Target, a conserved domain protein from Turicibacter (possibly a single domain of it): MQGIRKHLLQAQHDLRGKCEPASELIDRLRSEGKSMGEIEQALLNLNRIQGAYDSVETALRMLE

Starting antibody Fv: VH: EVQLVQSGAEVKKPGASVKVSCKASGYILTRMYIHWVRQAPGQGLEWIGGIDVEKGEAVYRRKFQGRVTMTADTSTSTVYMELSSLRSEDTAVYYCAREYFGIPFGVWGQGTLVTVSS VL: DVQVTQSPSSLSASVGDRVTITCRSSQSLLDSQGAEKLSWYLHKPGKAPQLLIYEAEFRDSGVPDRFSGSGSGTDFTLTISSLQPEDFATYYCMQDYSGTATFGQGTKVEIK

The two are predicted to dock like this:
Amino acid sequence: MQGIRKHLLQAQHDLRGKCEPASELIDRLRSEGKSMGEIEQALLNLNRIQGAYDSVETALRMLE
Amino acid sequence: EVQLVQSGAEVKKPGASVKVSCKASGYILTRMYIHWVRQAPGQGLEWIGGIDVEKGEAVYRRKFQGRVTMTADTSTSTVYMELSSLRSEDTAVYYCAREYFGIPFGVWGQGTLVTVSS
Amino acid sequence: DVQVTQSPSSLSASVGDRVTITCRSSQSLLDSQGAEKLSWYLHKPGKAPQLLIYEAEFRDSGVPDRFSGSGSGTDFTLTISSLQPEDFATYYCMQDYSGTATFGQGTKVEIK
């Protein structure tokens, strides 16, 4: 069981590494005055990464 | 690039209050906390408390309970920390820091010097 | 509150040395999800602190490979495998078990 938790924690670490660039892209697009369509696509991508993180956290809670 | 930008330096008299702001340039999302950490001259880092930005719910270190209030304005992506009944011992650089998706204090503000003097 | 105590309080070392700093907690920092709630920070005068390691072992983005963290339960270690001139700083451990945070007293690393 602890080995499974270790893999899930590693997955969260990897997903955190994707969240920061995705969030930075949104900030850059806003500062450059980009279109709503371009910003919306970046937001959807960030939301998908965060959803994956949340799903891993749910799995960790179920294994408590 | 995610940044936390704090309000400018403050000079206060004992007994007064100070309110420091911390504006996040990034997108405000679930699981985002803004924490406040200070460093008095010649001292180490001291955590004051943190606030869940979305829910507006705060937790304070016991030492500061009753003297500190943290609030969030999600429309402006800004968190405030107010410290009341100031003493000379409260002279410090005050930092805000972001906790996000379980990464504690991964992004820090530039710091705000608060000087409490007679 | 959970207390964390660092050792040593200060040290002097030469460029290229291996440096080890320890952090001891008054209670286990292993949470119910299996995460060790211990992180390490670097702080230089006039600058904001910088996260190095979180959950005892994970290096934050952009942190050089010479920094590594280890430990579990109550005993944790930050290792700098080959000290560089820019590593002159004060290092702090921090626990964030159960929603509150506590910093260690700090370890000042001075270059000989």
């Amino acid at each position: 069981m602890q080995g499974i938790r270790k893999h899930l924690l590693q997955a969260q670490h990897d997903l955190r590494g994707k969240c920061e660039p995705a969030s930075e892209l949104i900030d850059r697009l806003r500062s450059e005055g980009k279109s709503m369509g371009e910003i919306e696509q970046a937001l959807l991508n960030l939301n998908r990464i965060q959803g994956a993180y949340d799903s891993v956290e749910t799995a960790l809670r179920m294994l408590e | 690039e995610v940044q936390l930008v704090q309000s400018g330096a403050e000079v206060k008299k004992p007994g007064a209050s100070v309110k420091v702001s911390c504006k996040a340039s990034g997108y405000i999302l679930t699981r985002m906390y803004i924490h406040w950490v200070r460093q008095a001259p010649g001292q180490g880092l001291e955590w004051i408390g943190g606030i869940d930005v979305e829910k507006g719910e705060a937790v304070y270190r016991r030492k500061f309970q009753g003297r500190v209030t943290m609030t969030a304005d999600t429309s402006t992506s800004t968190v405030y920390m107010e410290l009341s009944s100031l003493r000379s011992e409260d002279t410090a650089v005050y930092y805000c820091a972001r906790e996000y998706f379980g990464i504690p204090f991964g992004v820090w503000g530039q710091g705000t010097l608060v000087t409490v003097s007679s | 509150d959970v207390q964390v105590t660092q050792s040593p309080s200060s040290l002097s070392a030469s460029v290229g040395d291996r440096v080890t700093i320890t952090c001891r907690s008054s209670q286990s920092l292993l949470d119910s999800q299996g995460a060790e709630k211990l992180s390490w920070y670097l702080h230089k005068p006039g600058k904001a602190p910088q996260l190095l390691i979180y959950e005892a072992e994970f290096r934050d983005s952009g942190v050089p490979d010479r920094f590594s963290g280890s430990g579990s339960g109550t005993d944790f270690t930050l290792t700098i495998s080959s000290l560089q001139p820019e590593d002159f700083a004060t290092y702090y451990c921090m626990q964030d078990y159960s929603g509150t945070a506590t910093f260690g007293q700090g370890t000042k690393v001075e270059i000989k």

The site was almost entirely helical. In the starting model, CDR-H3 lay against Arg16, Cys19, Gln50 and Tyr53, CDR-H1 reached Arg30, Leu43 and Leu46, and the light chain covered Leu9, His13, Leu60 and Glu64. Binder residues carry the prefix H: (heavy) or L: (light), target residues have none, and numbering is sequential along each chain. All structures, and all judgments of whether a substitution raised, lowered or preserved binding, were computed rather than measured.

Trial 1 was H:Tyr27→Thr/H:Phe101→Pro. The CDR-H1 tyrosine had rested on Arg30 and Leu43. The CDR-H3 phenylalanine had packed against Cys19, Gln50 and Tyr53, with backbone hydrogen bonds to Arg16 and Tyr53. The pair was predicted to weaken binding and was dropped. The variant could not be placed reliably, but it had lost both aromatic rings, and proline may have distorted the hydrogen-bonding backbone.

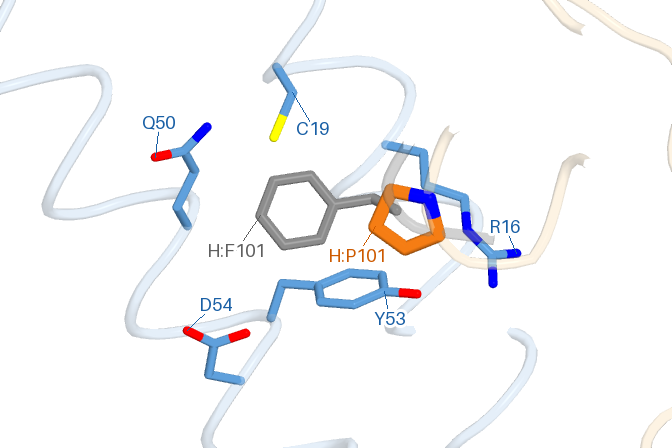
H:Phe101→Pro overlaid on the earlier pose near Arg16, Cys19 and Tyr53, with the old side chain gray, the new one orange and target residues blue. These views use one predicted model apiece and draw its polar contacts as dashes; the text goes by what most predictions agree on, which may be fewer bonds.

Trial 2 made H:Tyr100→Phe/H:Phe101→Met, changing the same phenylalanine and its neighbor, which had hydrogen-bonded to Gln50. Predicted affinity was higher, and this became the running best. H:Met101 kept the backbone bonds and the packing on Cys19 and Tyr53. H:Phe100 only grazed the target, and H:Arg31 lost its salt bridge to Glu57. Flexible methionine may have fitted the helical surface better than a rigid ring, though this trial did not separate the substitutions.

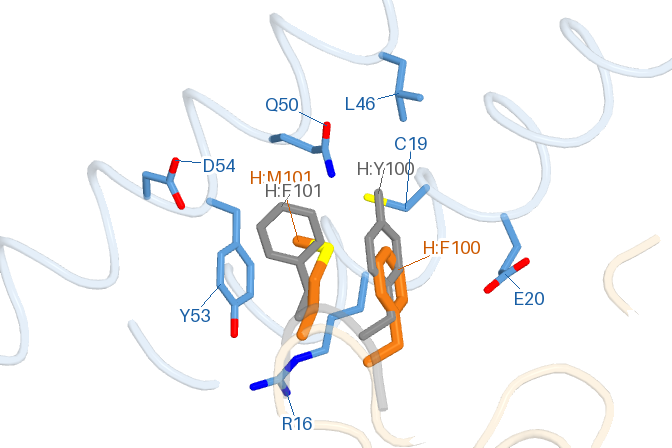
H:Tyr100→Phe/H:Phe101→Met beside Cys19, Glu20, Gln50 and Tyr53.

In trial 3, H:Leu29→Ala/H:Met101→Phe shortened a CDR-H1 leucine that lay on Ser23 and Leu46 and restored the ring beside Cys19 and Tyr53. Predicted binding was reduced. H:Phe101 recovered the Gln50 packing and the H:Arg31 bridge to Glu57 returned, but H:Ala29 merely brushed Gln50. Lost hydrophobic contact with Leu46, loss of the methionine, or both probably outweighed those gains.

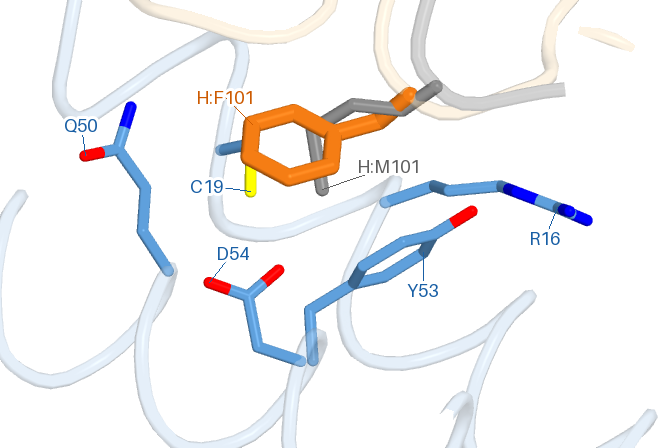
H:Met101→Phe beside Arg16, Cys19, Gln50 and Tyr53.

Trial 4 combined H:Gly26→Lys/L:Gly34→Lys/L:Arg59→Gln. The old residues had made only glancing contacts: H:Gly26 with Asp27, L:Gly34 with Gln2, Arg5 and Leu9, and L:Arg59 with His13. The set was predicted to destabilize the complex. No dependable structure emerged. The loops may have needed glycine's backbone freedom, or Arg5 may have repelled L:Lys34.

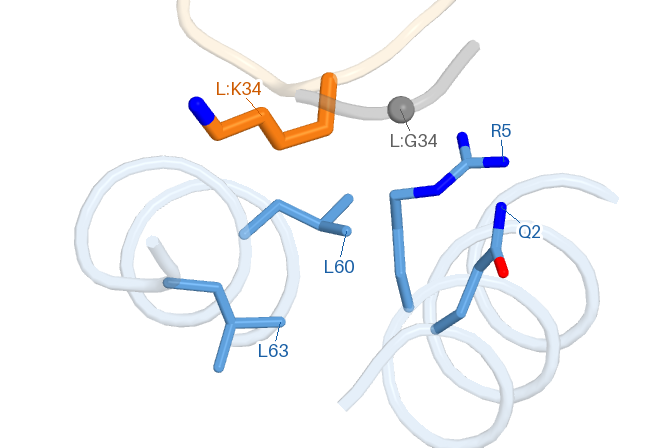
L:Gly34→Lys near Gln2, Arg5, Leu60 and Leu63.

Trial 5, H:Phe100→Tyr, returned the hydroxyl to a ring that had lightly touched Cys19, Glu20 and Gln50. Predicted binding improved, giving a new running best. The tyrosine now hydrogen-bonded to Ser23, suggesting that these polar surroundings favored a hydroxyl. L:Gln33 gained a hydrogen bond to Glu57, and H:Tyr27 traded Ile26, Leu43 and Leu46 for Asp27. This design differed from the start only by H:Phe101→Met, which isolated methionine as a predicted gain.

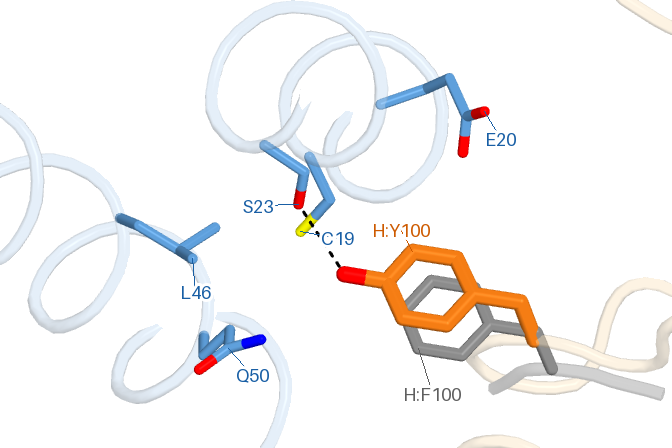
H:Phe100→Tyr among Cys19, Glu20, Ser23 and Gln50.

Trial 6 was H:Gly102→Pro/L:Ser32→Ala. The CDR-H3 glycine had sat just within reach of Arg16 and Tyr53, and the CDR-L1 serine had hydrogen-bonded to Glu64. Predicted affinity was far lower, and the binding geometry was uncertain. Alanine could not supply the serine's hydroxyl, and proline may have bent the backbone next to H:Met101. Either could have been responsible.

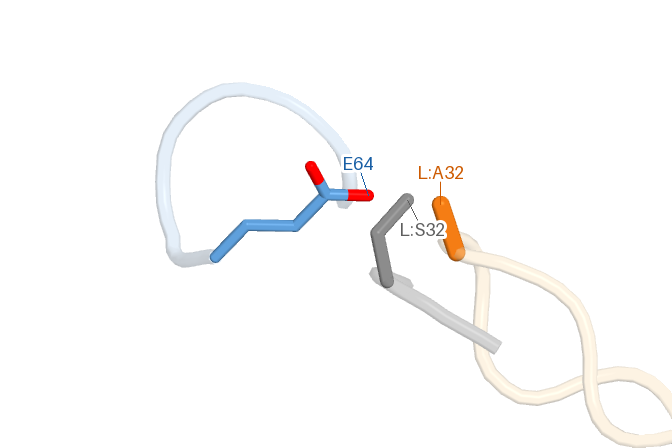
L:Ser32→Ala next to Glu64.

In trial 7, H:Tyr100→Leu/L:Phe58→Trp replaced the tyrosine bonded to Ser23 and a CDR-L2 ring lying across Leu9, Gln10 and His13. This was predicted to weaken binding greatly. Without a trustworthy model the cause stayed open, but leucine lacked a hydrogen-bonding side chain, and tryptophan may have been too bulky for its patch.

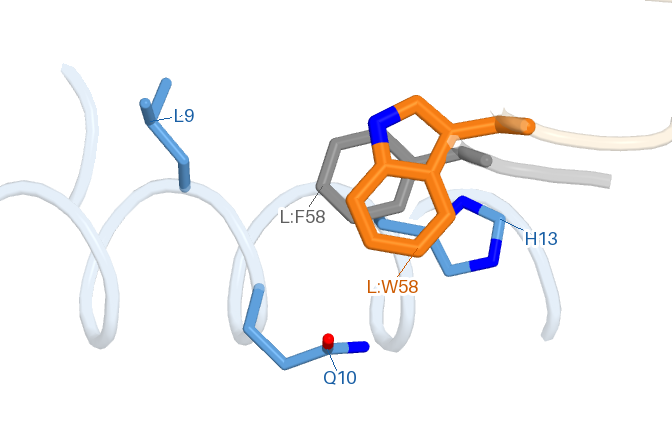
L:Phe58→Trp beside Leu9, Gln10 and His13.

Trial 8 tested L:Ala35→Leu alone, at a CDR-L1 position that pressed against Leu9. Predicted binding was sharply reduced, and no clear arrangement of the complex was found. Although leucine could pair well with a hydrophobic neighbor, this spot probably had room for little more than a methyl group.

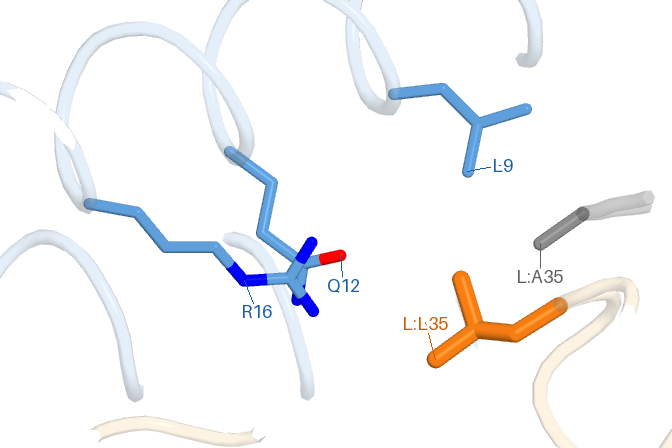
L:Ala35→Leu near Leu9, Gln12 and Arg16.

Trial 9 made H:Ile28→Leu/L:Gln33→Arg. The isoleucine had contacted Ile26 and Leu46, while the glutamine had hydrogen-bonded to Glu57 and lain against Leu60 and Glu64. The pair was predicted to strengthen binding and was carried forward. L:Arg33 formed a salt bridge with Glu57 and a hydrogen bond to Gln12, plausibly offsetting its closeness to the positive Arg16. H:Leu28 settled on Ser23 and Leu46, H:Tyr27 moved from Asp27 back to Ile26 and Leu43, and H:Tyr100 lost its Ser23 bond. Neither substitution could be credited alone.

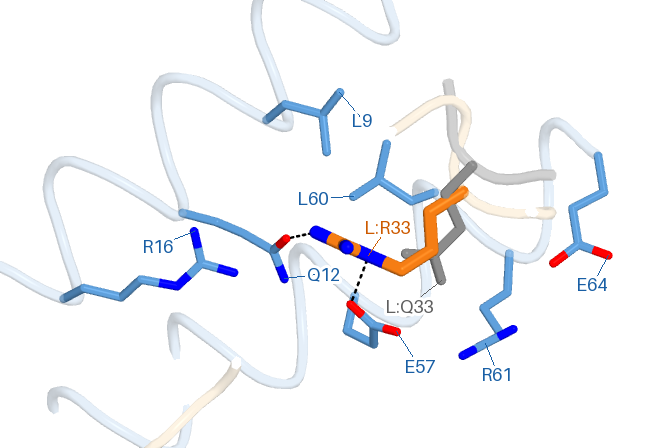
L:Gln33→Arg among Gln12, Arg16, Glu57 and Leu60.

Trial 10 was L:Phe58→Leu/L:Asp96→Asn/L:Thr100→Ser. The phenylalanine had spanned Leu9, Gln10 and His13, whereas the other two, in CDR-L3, had no lasting target contact. Predicted affinity was lower. L:Leu58 retained only His13 and the CDR-L3 positions stayed unengaged, so lost packing was the most visible explanation.

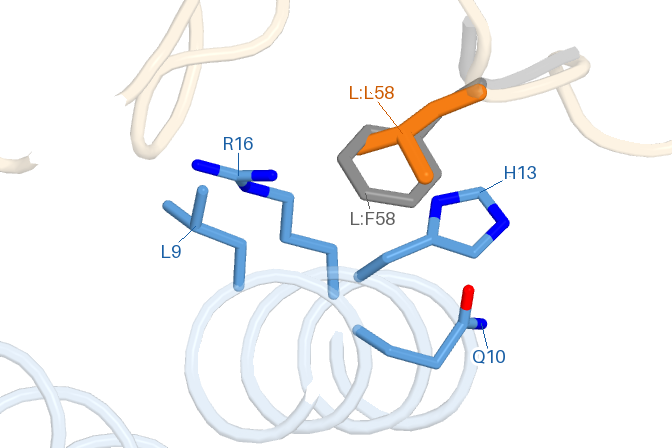
L:Phe58→Leu beside Leu9, Gln10, His13 and Arg16.

Trial 11 took L:Thr100→Ser by itself, removing a methyl group from a residue that had not engaged the target. Predicted binding was essentially unchanged, and the running best stood. Serine made no stable contact either, suggesting that the loss in trial 10 came from the other substitutions.

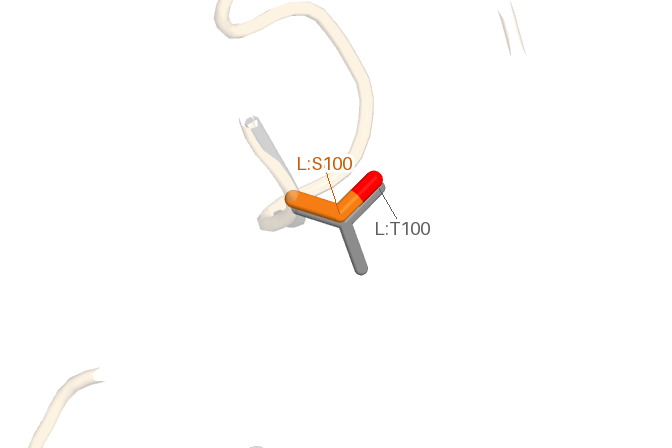
L:Thr100→Ser, with no target residue near enough to draw.

Trial 12 combined H:Met101→Asn/L:Arg33→Tyr/L:Glu57→Lys. The methionine had nestled against Cys19, Gln50 and Tyr53, L:Arg33 had bridged to the target's Glu57, and the binder's own L:Glu57 had paired with Lys6. The set was predicted to destabilize the complex severely, and its contacts could not be assigned. Possible causes were a short polar group at a packing site, the lost arginine bridge, and a positive charge facing Lys6.

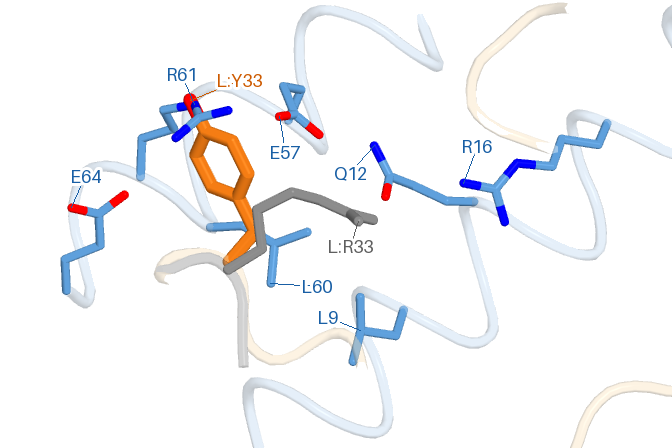
L:Arg33→Tyr overlaid on the earlier pose near Gln12, Arg16, Glu57 and Leu60.

In trial 13, L:Phe58→Leu/L:Arg59→Lys changed the ring on Leu9, Gln10 and His13 along with an arginine that skimmed His13. Predicted binding was reduced. Lysine skimmed His13 much as arginine had, while leucine again gave up Leu9 and Gln10. The repeated pattern pointed to a need for the ring's broad face, although L:Phe58→Leu was never tested alone.

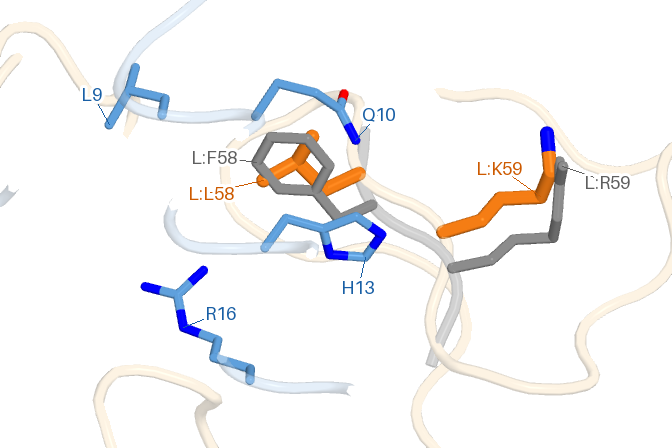
L:Phe58→Leu/L:Arg59→Lys near Leu9, Gln10 and His13.

Trial 14 made L:Asp31→Asn/L:Glu57→Tyr/L:Thr100→Ser. Of the old residues, only L:Glu57 had held a steady contact, its salt bridge to Lys6. Predicted affinity was higher, and all three joined the running best. The bridge was gone and none of the new residues engaged the target consistently, so the contacts did not explain the gain. Since the serine had been neutral alone, one or both of the charge-removing substitutions probably mattered.

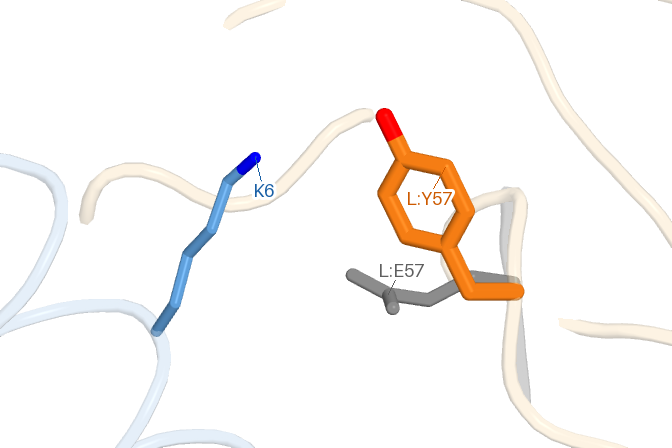
L:Glu57→Tyr near Lys6.

Trial 15 was H:Leu28→Phe/L:Arg33→Lys. The leucine had rested on Ser23, and the arginine had bonded to Gln12 and Glu57 while packing against Arg61. The pair was predicted to weaken binding. Lysine kept both bonds but lay on Leu60 instead of Arg61. H:Phe28 found no lasting contact, and H:Tyr27 lost a backbone hydrogen bond to Asp27. The larger ring may have displaced CDR-H1, though a cost from lysine could not be excluded.

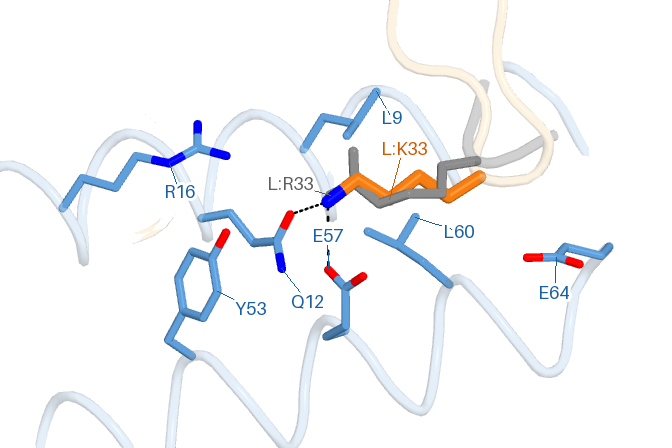
L:Arg33→Lys among Gln12, Arg16, Glu57 and Leu60.

The best design overall came from trial 14: VH: EVQLVQSGAEVKKPGASVKVSCKASGYLLTRMYIHWVRQAPGQGLEWIGGIDVEKGEAVYRRKFQGRVTMTADTSTSTVYMELSSLRSEDTAVYYCAREYMGIPFGVWGQGTLVTVSS VL: DVQVTQSPSSLSASVGDRVTITCRSSQSLLNSRGAEKLSWYLHKPGKAPQLLIYEAYFRDSGVPDRFSGSGSGTDFTLTISSLQPEDFATYYCMQDYSGSATFGQGTKVEIK

It carried H:Ile28→Leu/H:Phe101→Met/L:Asp31→Asn/L:Gln33→Arg/L:Glu57→Tyr/L:Thr100→Ser. Its predicted affinity was far higher than that of the start, and its interface was modelled with moderate confidence.

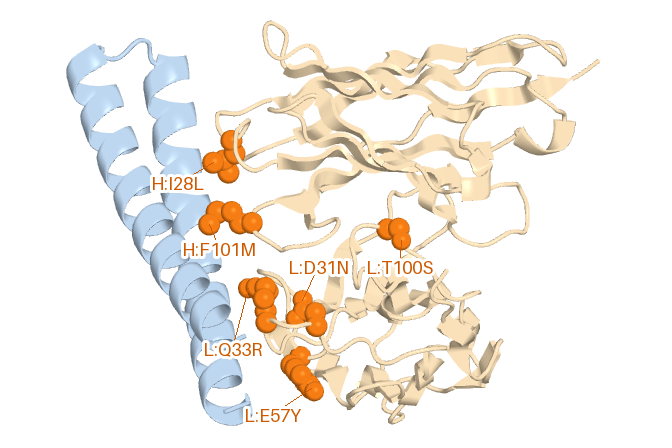
The whole final complex, with the target pale blue, the binder pale orange and the side chains that differ from the start as orange spheres.

At the center of the site, the predictions favored methionine at H:101, packed against Cys19, Gln50 and Tyr53 with its backbone bonded to Arg16 and Tyr53, and a hydroxyl-bearing tyrosine at H:100. On the light chain they favored a small side chain at L:35, facing Leu9. With less certainty, because the substitutions came in groups, they favored phenylalanine at L:58, arginine at L:33 reaching Gln12 and Glu57, serine at L:32 for Glu64, and H:Tyr27 followed by leucines at H:28 and H:29. Salt bridges from H:Arg31 to Asp54, H:Arg98 to Glu20 and L:Glu55 to Arg16, and hydrogen bonds from L:Tyr54 to His13 and Arg16, also supported the modelled interface, but those residues were never varied. The bridge to Lys6 appeared dispensable. The clearest thing to avoid was bulk at L:35. Predicted binding also fell in every combination that put proline in CDR-H3, lysine in place of H:Gly26 and L:Gly34, or leucine or tryptophan in place of L:Phe58.